# Mutating a minibinder against a Symbiopectobacterium pathogenicity island protein

Target sequence, possibly one domain of the protein: MSKILIAFENKIIPRRLFYMLDLLKSIPLIQDISMPNSKGEIAMKIADLPAKGYSCNLSWILAIYLVDSCDLSLETLCYVSCLLGGHHDIHDFSCYFSDEKSWLCCVYDKKISAEVMAREIEIHLALTRYFRYLILSKQHPCQVKEYEAI

Starting binder, 71 residues: GKKKIGVKILIFPTKIEGDRIYLNISIIFYEAENKKVVLMIVFRNSVKKENLEKYKEYLEKEAEKIAKELE

In silico complex, binder last:
């Protein structure tokens, strides 16, 4: 059975946002949690990075700031995918790219404890930093002539 | 019509154990006209070697559904 993460469908705003906000507030890495906006998005900071969250049925979707708007070509993302393909520890994720900011998103089961969610967020954050590094390295390949596609 | 969304599927075998092959999969969605990426999904799965081609066909069909939603 294939696991394909479907990026955004239209969002269903959950009716019990109070309980969900209490979970987020209990996680030390998450700060500056806002009230949901008209689209049901919850703004926050995760380790000083802009982040946002959505509640969908049985899951949280958390998005951590990746990069500002940029011209990320298919070629660049194919290169990044090749580098990620060597890591067996990579969590499932999606990235969405827009004219303003691009975000790296992971899905969290609402039934997990705050302690488990905090550990998963640290992995999510590390992945975001690594992915950003890979993008920037592709844009600046000039230091050593030995760096080649792996 | 609307902007056409292209799909690129990259499949990286990471481990083989008996008749199963373990895969890292990247699916990249881009505007066909300018090759600007709009979405990327990365995940893992495993399949029996005999089912690999059927699994690739399944991924293509599911990715096409997502591409239509992005258009």
């Amino acid at each position: 059975m294939s696991k394909i993460l479907i990026a955004f469908e239209n969002k269903i705003i959950p009716r019990r946002l109070f309980y969900m906000l209490d979970l987020l507030k209990s996680i030390p890495l998450i700060q500056d949690i806002s009230m949901p906006n008209s689209k049901g998005e919850i703004a926050m900071k995760i380790a000083d990075l802009p982040a946002k969250g959505y509640s969908c049925n049985l899951s949280w979707i958390l998005a951590i700031y990746l990069v500002d708007s940029c011209d990320l070509s298919l070629e660049t993302l194919c290169y990044v995918s090749c580098l990620l393909g060597g890591h067996h520890d990579i969590h499932d994720f999606s990235c969405y790219f827009s004219d303003e900011k691009s975000w790296l998103c992971c899905v969290y089961d609402k039934k997990i404890s705050a302690e488990v969610m905090a550990r998963e967020i640290e992995i999510h954050l590390a992945l975001t930093r690594y992915f950003r590094y890979l993008i920037l390295s592709k844009q600046h390949p000039c230091q050593v002539k030995e760096y080649e596609a792996i | 019509g609307k902007k056409k969304i292209g799909v690129k599927i990259l499949i990286f075998p990471t481990k083989i154990e008996g008749d199963r092959i373990y895969l890292n999969i990247s699916i990249i969605f881009y505007e066909a006209e300018n090759k600007k990426v709009v979405l990327m999904i990365v995940f893992r799965n495993s399949v029996k070697k005999e089912n690999l081609e059927k699994y690739k066909e399944y991924l293509e069909k599911e990715a096409e559904k997502i591409a239509k939603e992005l258009e």

The starting binder meets the target with three strands. Strand 3 pairs with the target strand running from Phe93 to Phe97. Strands 1 and 2 cover a target helix bearing Leu74, Leu77, Cys78, Ser81 and Cys82, and reach the loop that follows it. Every mutation is in the binder, and each mutant is made from the running best and compared with it. All structures and outcomes are computed, and none has experimental confirmation.

## The target's helix and neighbouring strand

The first mutant has isoleucine in place of Phe12, which packs on target Ser81, Cys82 and Gly85, and phenylalanine in place of Leu39, which lies on target Tyr96. Here is what the pair is predicted to do: it keeps affinity about unchanged, so the starting design stays. Ile12 retains only Cys82, while Phe39 spreads over target Phe8, Ser94, Cys95 and Tyr96. A loss on one strand may offset a gain on the other.

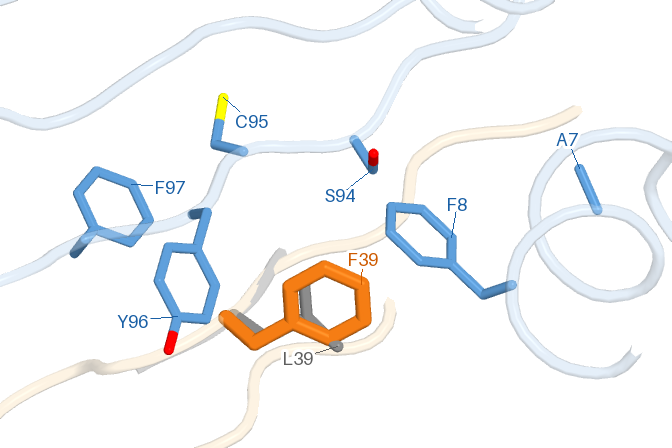
Phenylalanine in place of Leu39 near target Phe8 and Tyr96, with the old side chain gray, the new one orange and target residues blue. Each close-up shows one of several predicted models, with close polar atoms joined by dashes; the discussion ignores those that don't recur across predictions.

Next come phenylalanine in place of Val42, which packs on and pairs with target Phe93, and arginine in place of Glu60, a helix residue without steady contact. Predicted affinity after these mutations is improved, and this mutant becomes the running best. Phe42 keeps the pairing and adds target Leu84, Gly85 and Ile90, plausibly filling a hydrophobic recess that valine cannot span. Arg60 only grazes target Ile150, but strand 1 now engages that C-terminal tail, with binder Ile9 pairing with Ile150. The two mutations' shares cannot be separated.

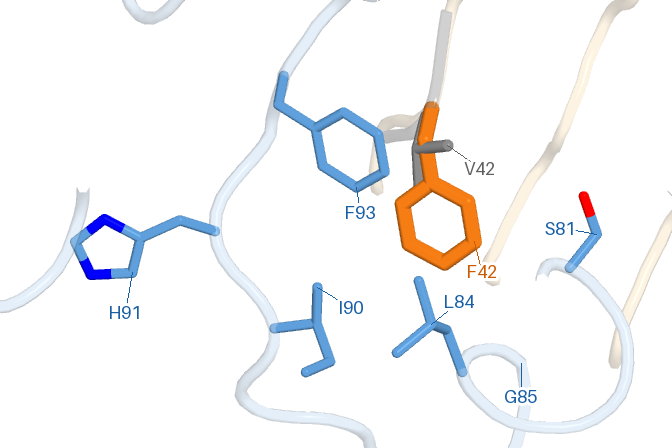
Phenylalanine in place of Val42, with target Leu84, Gly85, Ile90 and Phe93.

## Strand 1 between helix and tail

Methionine in place of Leu10, which touches target Cys78, Tyr147 and Ala149, comes with arginine in place of Glu62, which has no steady contact. Relative to the running best, they make a better predicted binder, and both are carried forward. Met10 trades Ala149 for Ser81, while Arg62 remains off the interface. A flexible, unbranched side chain may fit better between the target's helix and tail, although an indirect effect of Arg62 is possible.

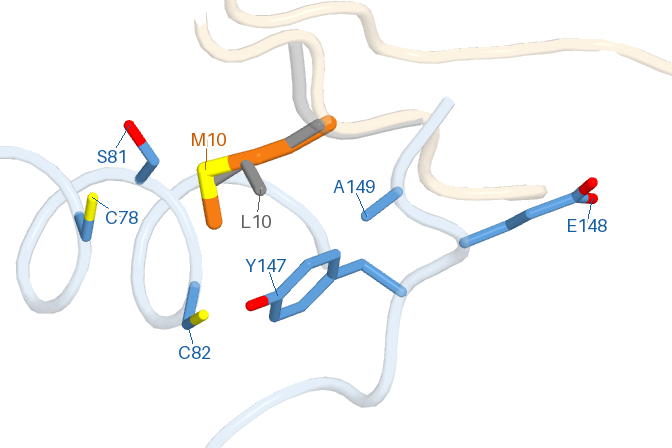
Methionine in place of Leu10, with target Cys78, Ser81, Tyr147 and Ala149.

Leucine in place of Met10 is then combined with isoleucine in place of Phe12, whose ring now lies on target Lys145 and Tyr147 as well as Ser81, Cys82 and Gly85. This mutant's affinity is estimated to be far lower than that of the running best. Leu10 gives up Ser81, and Ile12 keeps only Gly85 and Lys145. Ile12 was tolerated in the first mutant, so the ring may matter more with the tail engaged, though Leu10 could share the cost.

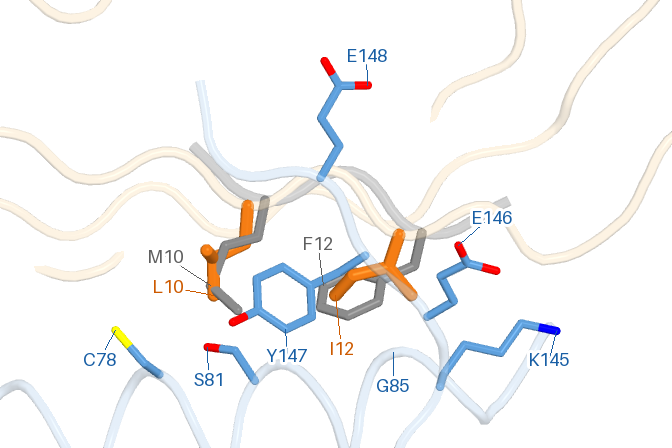
Leucine in place of Met10 and isoleucine in place of Phe12, with target Cys78, Ser81, Gly85, Lys145 and Tyr147.

Another mutant has isoleucine in place of Met10, which spans target Cys78, Ser81 and Tyr147, and valine in place of Ile28, which covers target Leu74, Leu77 and Cys78. Set against the running best, its modelled binding is markedly inferior. Ile10 misses Ser81, and Val28 reaches only Leu74. Both side chains are shorter than those they replace, which probably leaves the helix underpacked.

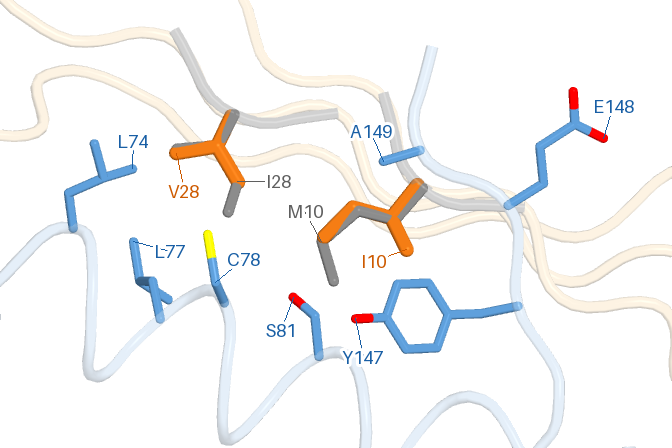
Isoleucine in place of Met10 and valine in place of Ile28, with target Leu74, Leu77, Cys78, Ser81 and Tyr147.

Threonine in place of Met10, the link between helix and tail, is paired with asparagine in place of Leu39, which rests on target Tyr96. With these mutations, the predicted association seems to deteriorate. Thr10 has no steady contact, and Asn39 merely brushes target Cys95, Tyr96 and Phe97. Small polar groups are probably poor substitutes on these largely nonpolar surfaces.

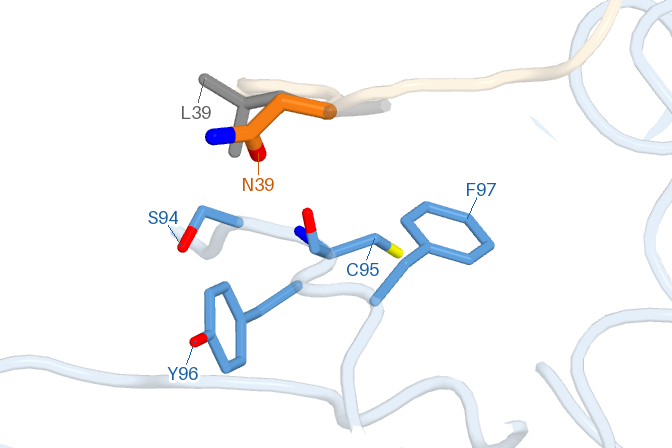
Asparagine in place of Leu39, with target Cys95, Tyr96 and Phe97.

Tryptophan in place of Lys8, which packs on target Cys78, accompanies glutamate in place of Thr14, which lightly touches target Gly85 and His88. Here is their computed effect: they lower affinity. Trp8 adds target Tyr147 and Ala149, and Glu14 hydrogen-bonds to His88. However, binder Arg44 loses its salt bridge with target Asp92 and moves its hydrogen bond from the Ile90 backbone to that of His88. This rearrangement may outweigh the added contacts.

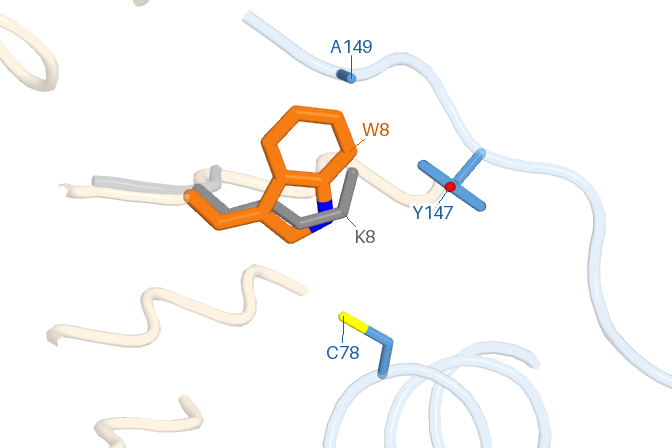
Tryptophan in place of Lys8, with target Cys78, Tyr147 and Ala149.

The next mutant carries asparagine in place of Met10, with its packing on target Cys78, Ser81 and Tyr147, and histidine in place of Arg60, which grazes target Ile150. Predicted affinity after these mutations is sharply reduced. Neither new residue holds a steady contact, and binder Ile9 and Phe12 lose some packing on the tail. As with threonine, a short polar side chain at position 10 appears unable to bridge helix and tail.

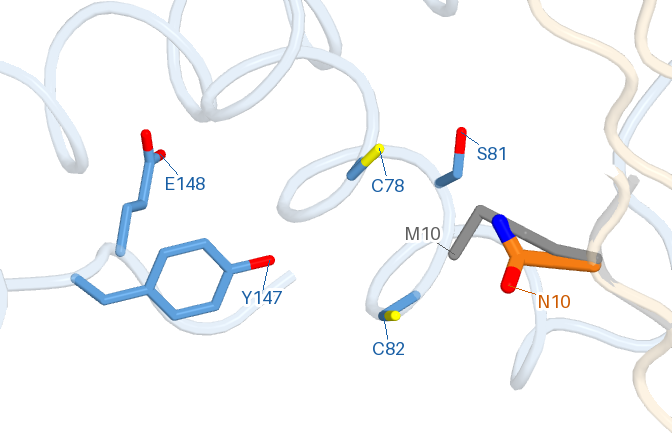
Asparagine in place of Met10, with target Cys78, Ser81 and Tyr147.

Proline in place of Phe12, which touches both helix and tail, is tested with arginine in place of Leu39, the neighbour of target Tyr96. Relative to the running best, they make a much poorer predicted binder. Arg39 still packs on Tyr96, but Pro12 retains only target Gly85, and the salt bridge from binder Arg44 to target Asp92 disappears. Proline removes the aromatic surface and lacks a backbone amide hydrogen, so it may also distort strand 1.

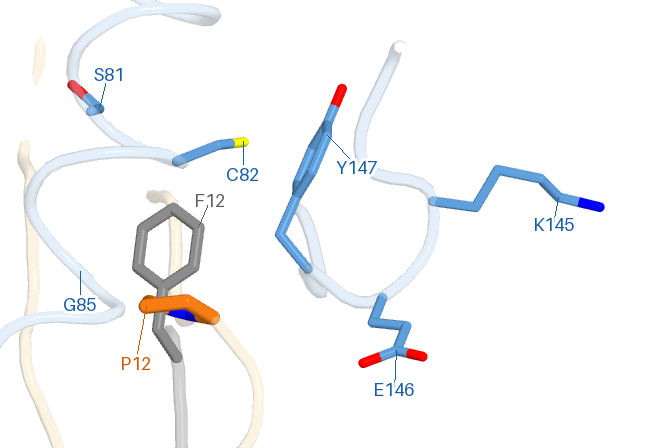
Proline in place of Phe12, with target Ser81, Cys82, Gly85, Lys145 and Tyr147.

## Strand 3 and the adjoining contacts

One mutant combines isoleucine in place of Val37, which packs on target Leu74, Leu77 and Phe97, with methionine in place of Lys56, which forms a salt bridge with target Glu148 and packs on Ile150. Its affinity is estimated to be lower than that of the running best. Ile37 adds target Leu72 and Ser73, but Met56 makes no steady contact, and strand 1 loses packing along the tail. The lysine's charge probably helps hold the tail in position.

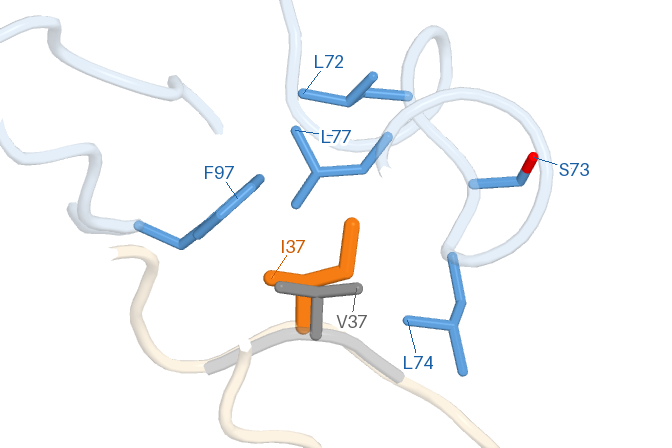
Isoleucine in place of Val37, with target Leu72, Ser73, Leu74, Leu77 and Phe97.

Proline is then put in place of both Val37, against target Leu74, Leu77 and Phe97, and Val38, in light contact with target Tyr96 and Phe97. Set against the running best, this mutant's modelled binding is essentially indistinguishable, and it is not kept. Pro37 packs on target Ser69 and Phe97, while Pro38 takes up Ser73 and Leu77. This end of the strand seems able to rearrange and still cover similar surface.

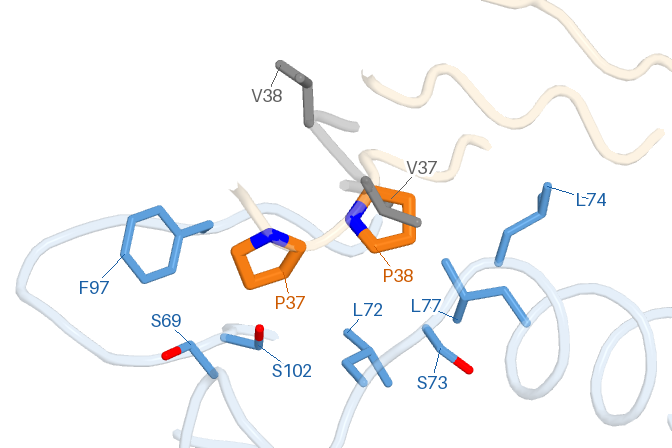
Prolines in place of Val37 and Val38, with target Ser69, Ser73, Leu77 and Phe97.

Asparagine in place of Pro13, whose backbone hydrogen-bonds to target Lys145, comes with valine in place of Ile41, which skims target Phe93 and Ser94. With these mutations, the predicted association seems to hold, and the running best stands. Asn13 preserves the backbone bond and Val41 stays peripheral, suggesting that neither side chain contributes much.

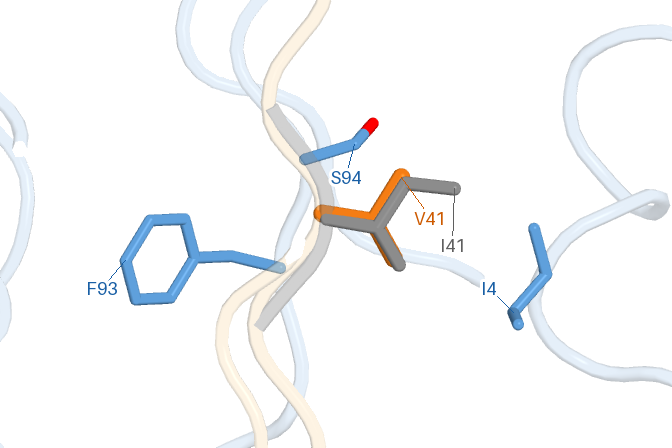
Valine in place of Ile41, with target Ile4, Phe93 and Ser94.

Isoleucine in place of Phe12, the ring between helix and tail, now joins phenylalanine in place of Ile28, on target Leu74, Leu77 and Cys78. Here is what they do in the prediction: they lower affinity. Phe28 keeps the same partners, but Ile12 touches only target Cys82, the binder shifts on the target, and Met10 loses target Ser81 and Tyr147. Either the missing ring at 12 or the added bulk at 28 could drive the shift.

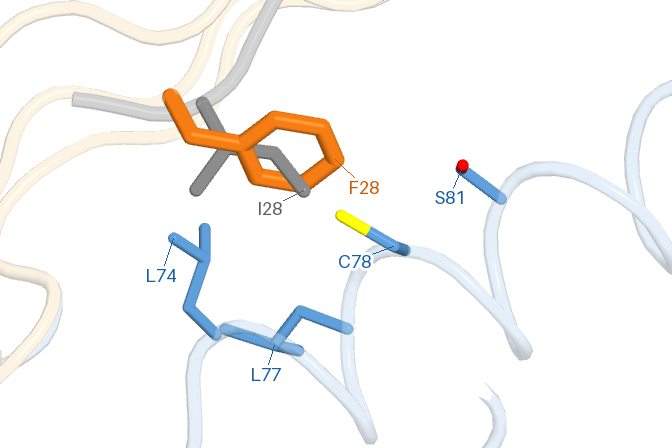
Phenylalanine in place of Ile28, with target Leu74, Leu77 and Cys78.

Valine in place of Ile11, which pairs with target Glu148 and packs on Ile150, is combined with proline in place of Val37, on target Leu74, Leu77 and Phe97. Predicted affinity after these mutations is improved, giving a new running best. Val11 keeps the same contacts, and Pro37 exchanges Leu74 for Ser73. These small differences do not explain the gain, though proline may stiffen the strand in a suitable shape.

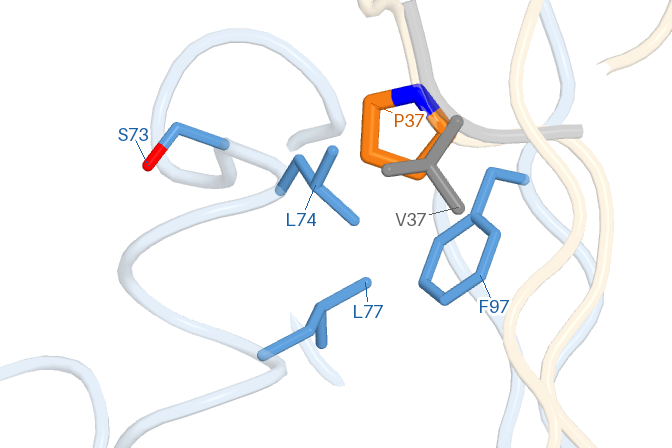
Proline in place of Val37, with target Ser73, Leu74, Leu77 and Phe97.

## Around Ser81, the loop and the tail

The following mutant has isoleucine in place of Phe12, which packs on target Ser81 and nearby helix and tail residues, and aspartate in place of Ser26, which hydrogen-bonds to Ser81. Relative to the running best, they make a far poorer predicted binder. Asp26 keeps the hydrogen bond, but Ile12 scarcely reaches target Cys82, and binder Met10, Asn24 and Phe42 lose contacts too. Burying a charge beside the gap left by the ring may compound the damage.

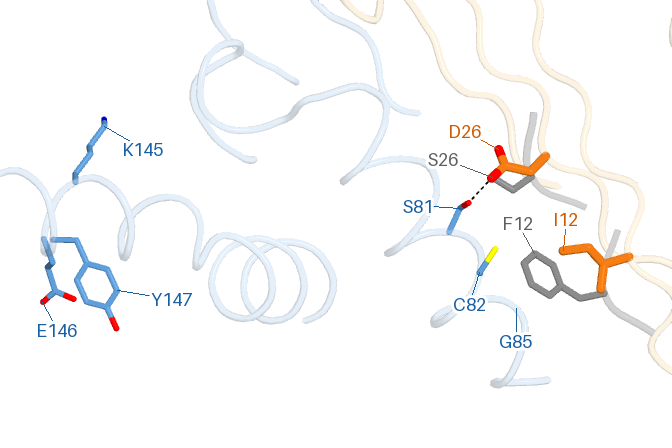
Isoleucine in place of Phe12 and aspartate in place of Ser26, with target Ser81, Cys82, Gly85 and Tyr147.

Tyrosine in place of Lys8, on target Cys78, is paired with histidine in place of Phe12, across helix and tail. This mutant's affinity is estimated to be lower than that of the running best. Tyr8 gains no partner, His12 keeps only target Cys82 and Gly85, and binder Ser26 loses its hydrogen bond to target Ser81. A smaller, more polar ring appears not to replace phenylalanine, although Tyr8 may contribute.

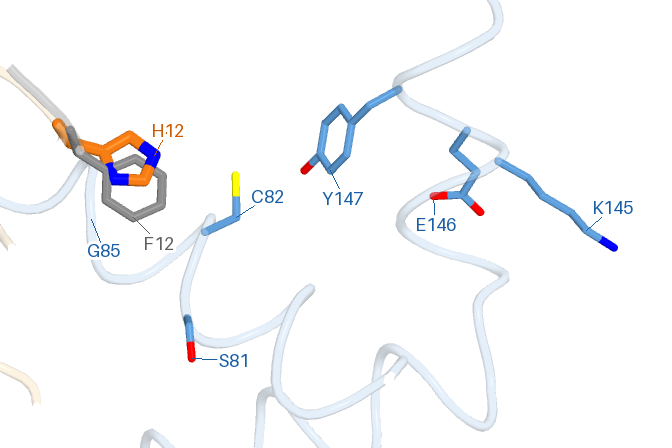
Histidine in place of Phe12, with target Ser81, Cys82, Gly85, Lys145 and Tyr147.

Lysine in place of Thr14, at the fringe of target Gly85 and His88, accompanies aspartate in place of Lys35, on target Leu74. Set against the running best, the mutant's modelled binding is about equal, and it is not adopted. Lys14 packs on His88 and hydrogen-bonds to its backbone, while Asp35 still touches Leu74. A hydrogen bond at the rim probably competes with water and adds little.

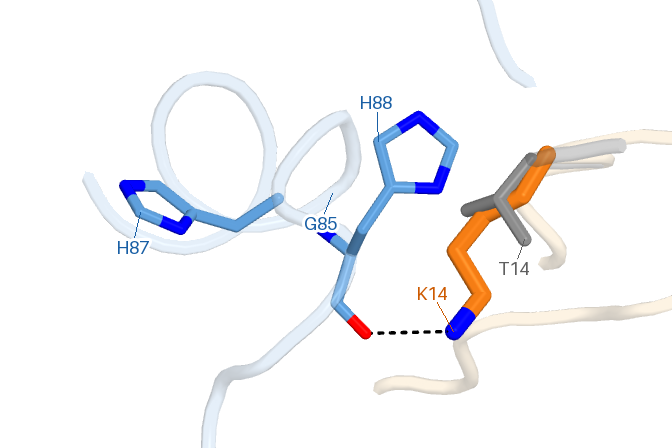
Lysine in place of Thr14, with target Gly85, His87 and His88.

Isoleucine in place of Val11, which contacts target Glu148 and Ile150, comes with lysine in place of Arg60, which grazes Ile150. With these mutations, the predicted association seems to hold, leaving the running best unchanged. Ile11 makes the same contacts, and Lys60 packs on Ile150. Tolerance of this reversal hints that Pro37 supplied the earlier gain, but Lys60 could mask a cost.

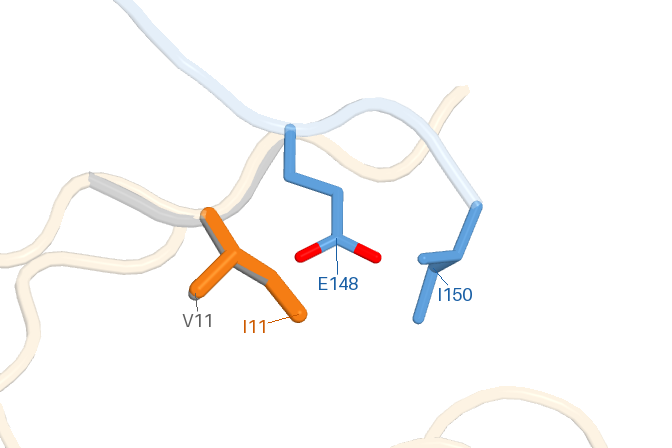
Isoleucine in place of Val11, with target Glu148 and Ile150.

## The interface as a whole

The overall best design is: GKKKIGVKIMVFPTKIEGDRIYLNISIIFYEAENKKPVLMIFFRNSVKKENLEKYKEYLRKRAEKIAKELE

It differs from the start by Met10, Val11, Pro37, Phe42, Arg60 and Arg62. It is predicted to bind far better, and its modelled interface is confident.

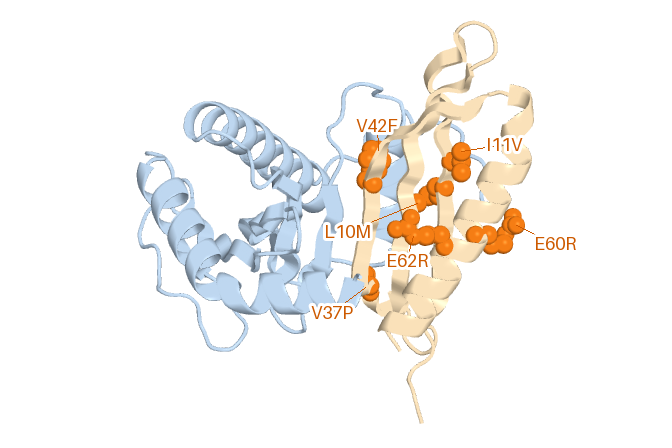
The final complex, with the target pale blue, the binder pale orange and the side chains that differ from the start as orange spheres.

The predictions favor a binder that pairs its backbone with both the target's Phe93 to Phe97 strand and its C-terminal tail, and packs the helix with hydrophobic side chains. They favor methionine at binder position 10 and phenylalanine at 12 to bridge helix and tail, isoleucine at 28 over target Leu74, Leu77 and Cys78, and phenylalanine at 42 against target Leu84, Ile90 and Phe93. Proline suits position 37. The favored polar contacts join binder Ser26 to target Ser81, Arg44 to target Asp92, and Lys56 to target Glu148.

Binder positions 11, 13, 35 and 41 appear tolerant of the mutations tried. The predictions disfavor branched or short polar residues at 10, loss of the phenyl ring at 12 once the tail is engaged, aspartate at 26, large aromatics at 8 and loss of the positive charge at 56. Because mutations come in pairs, each of these preferences remains an inference.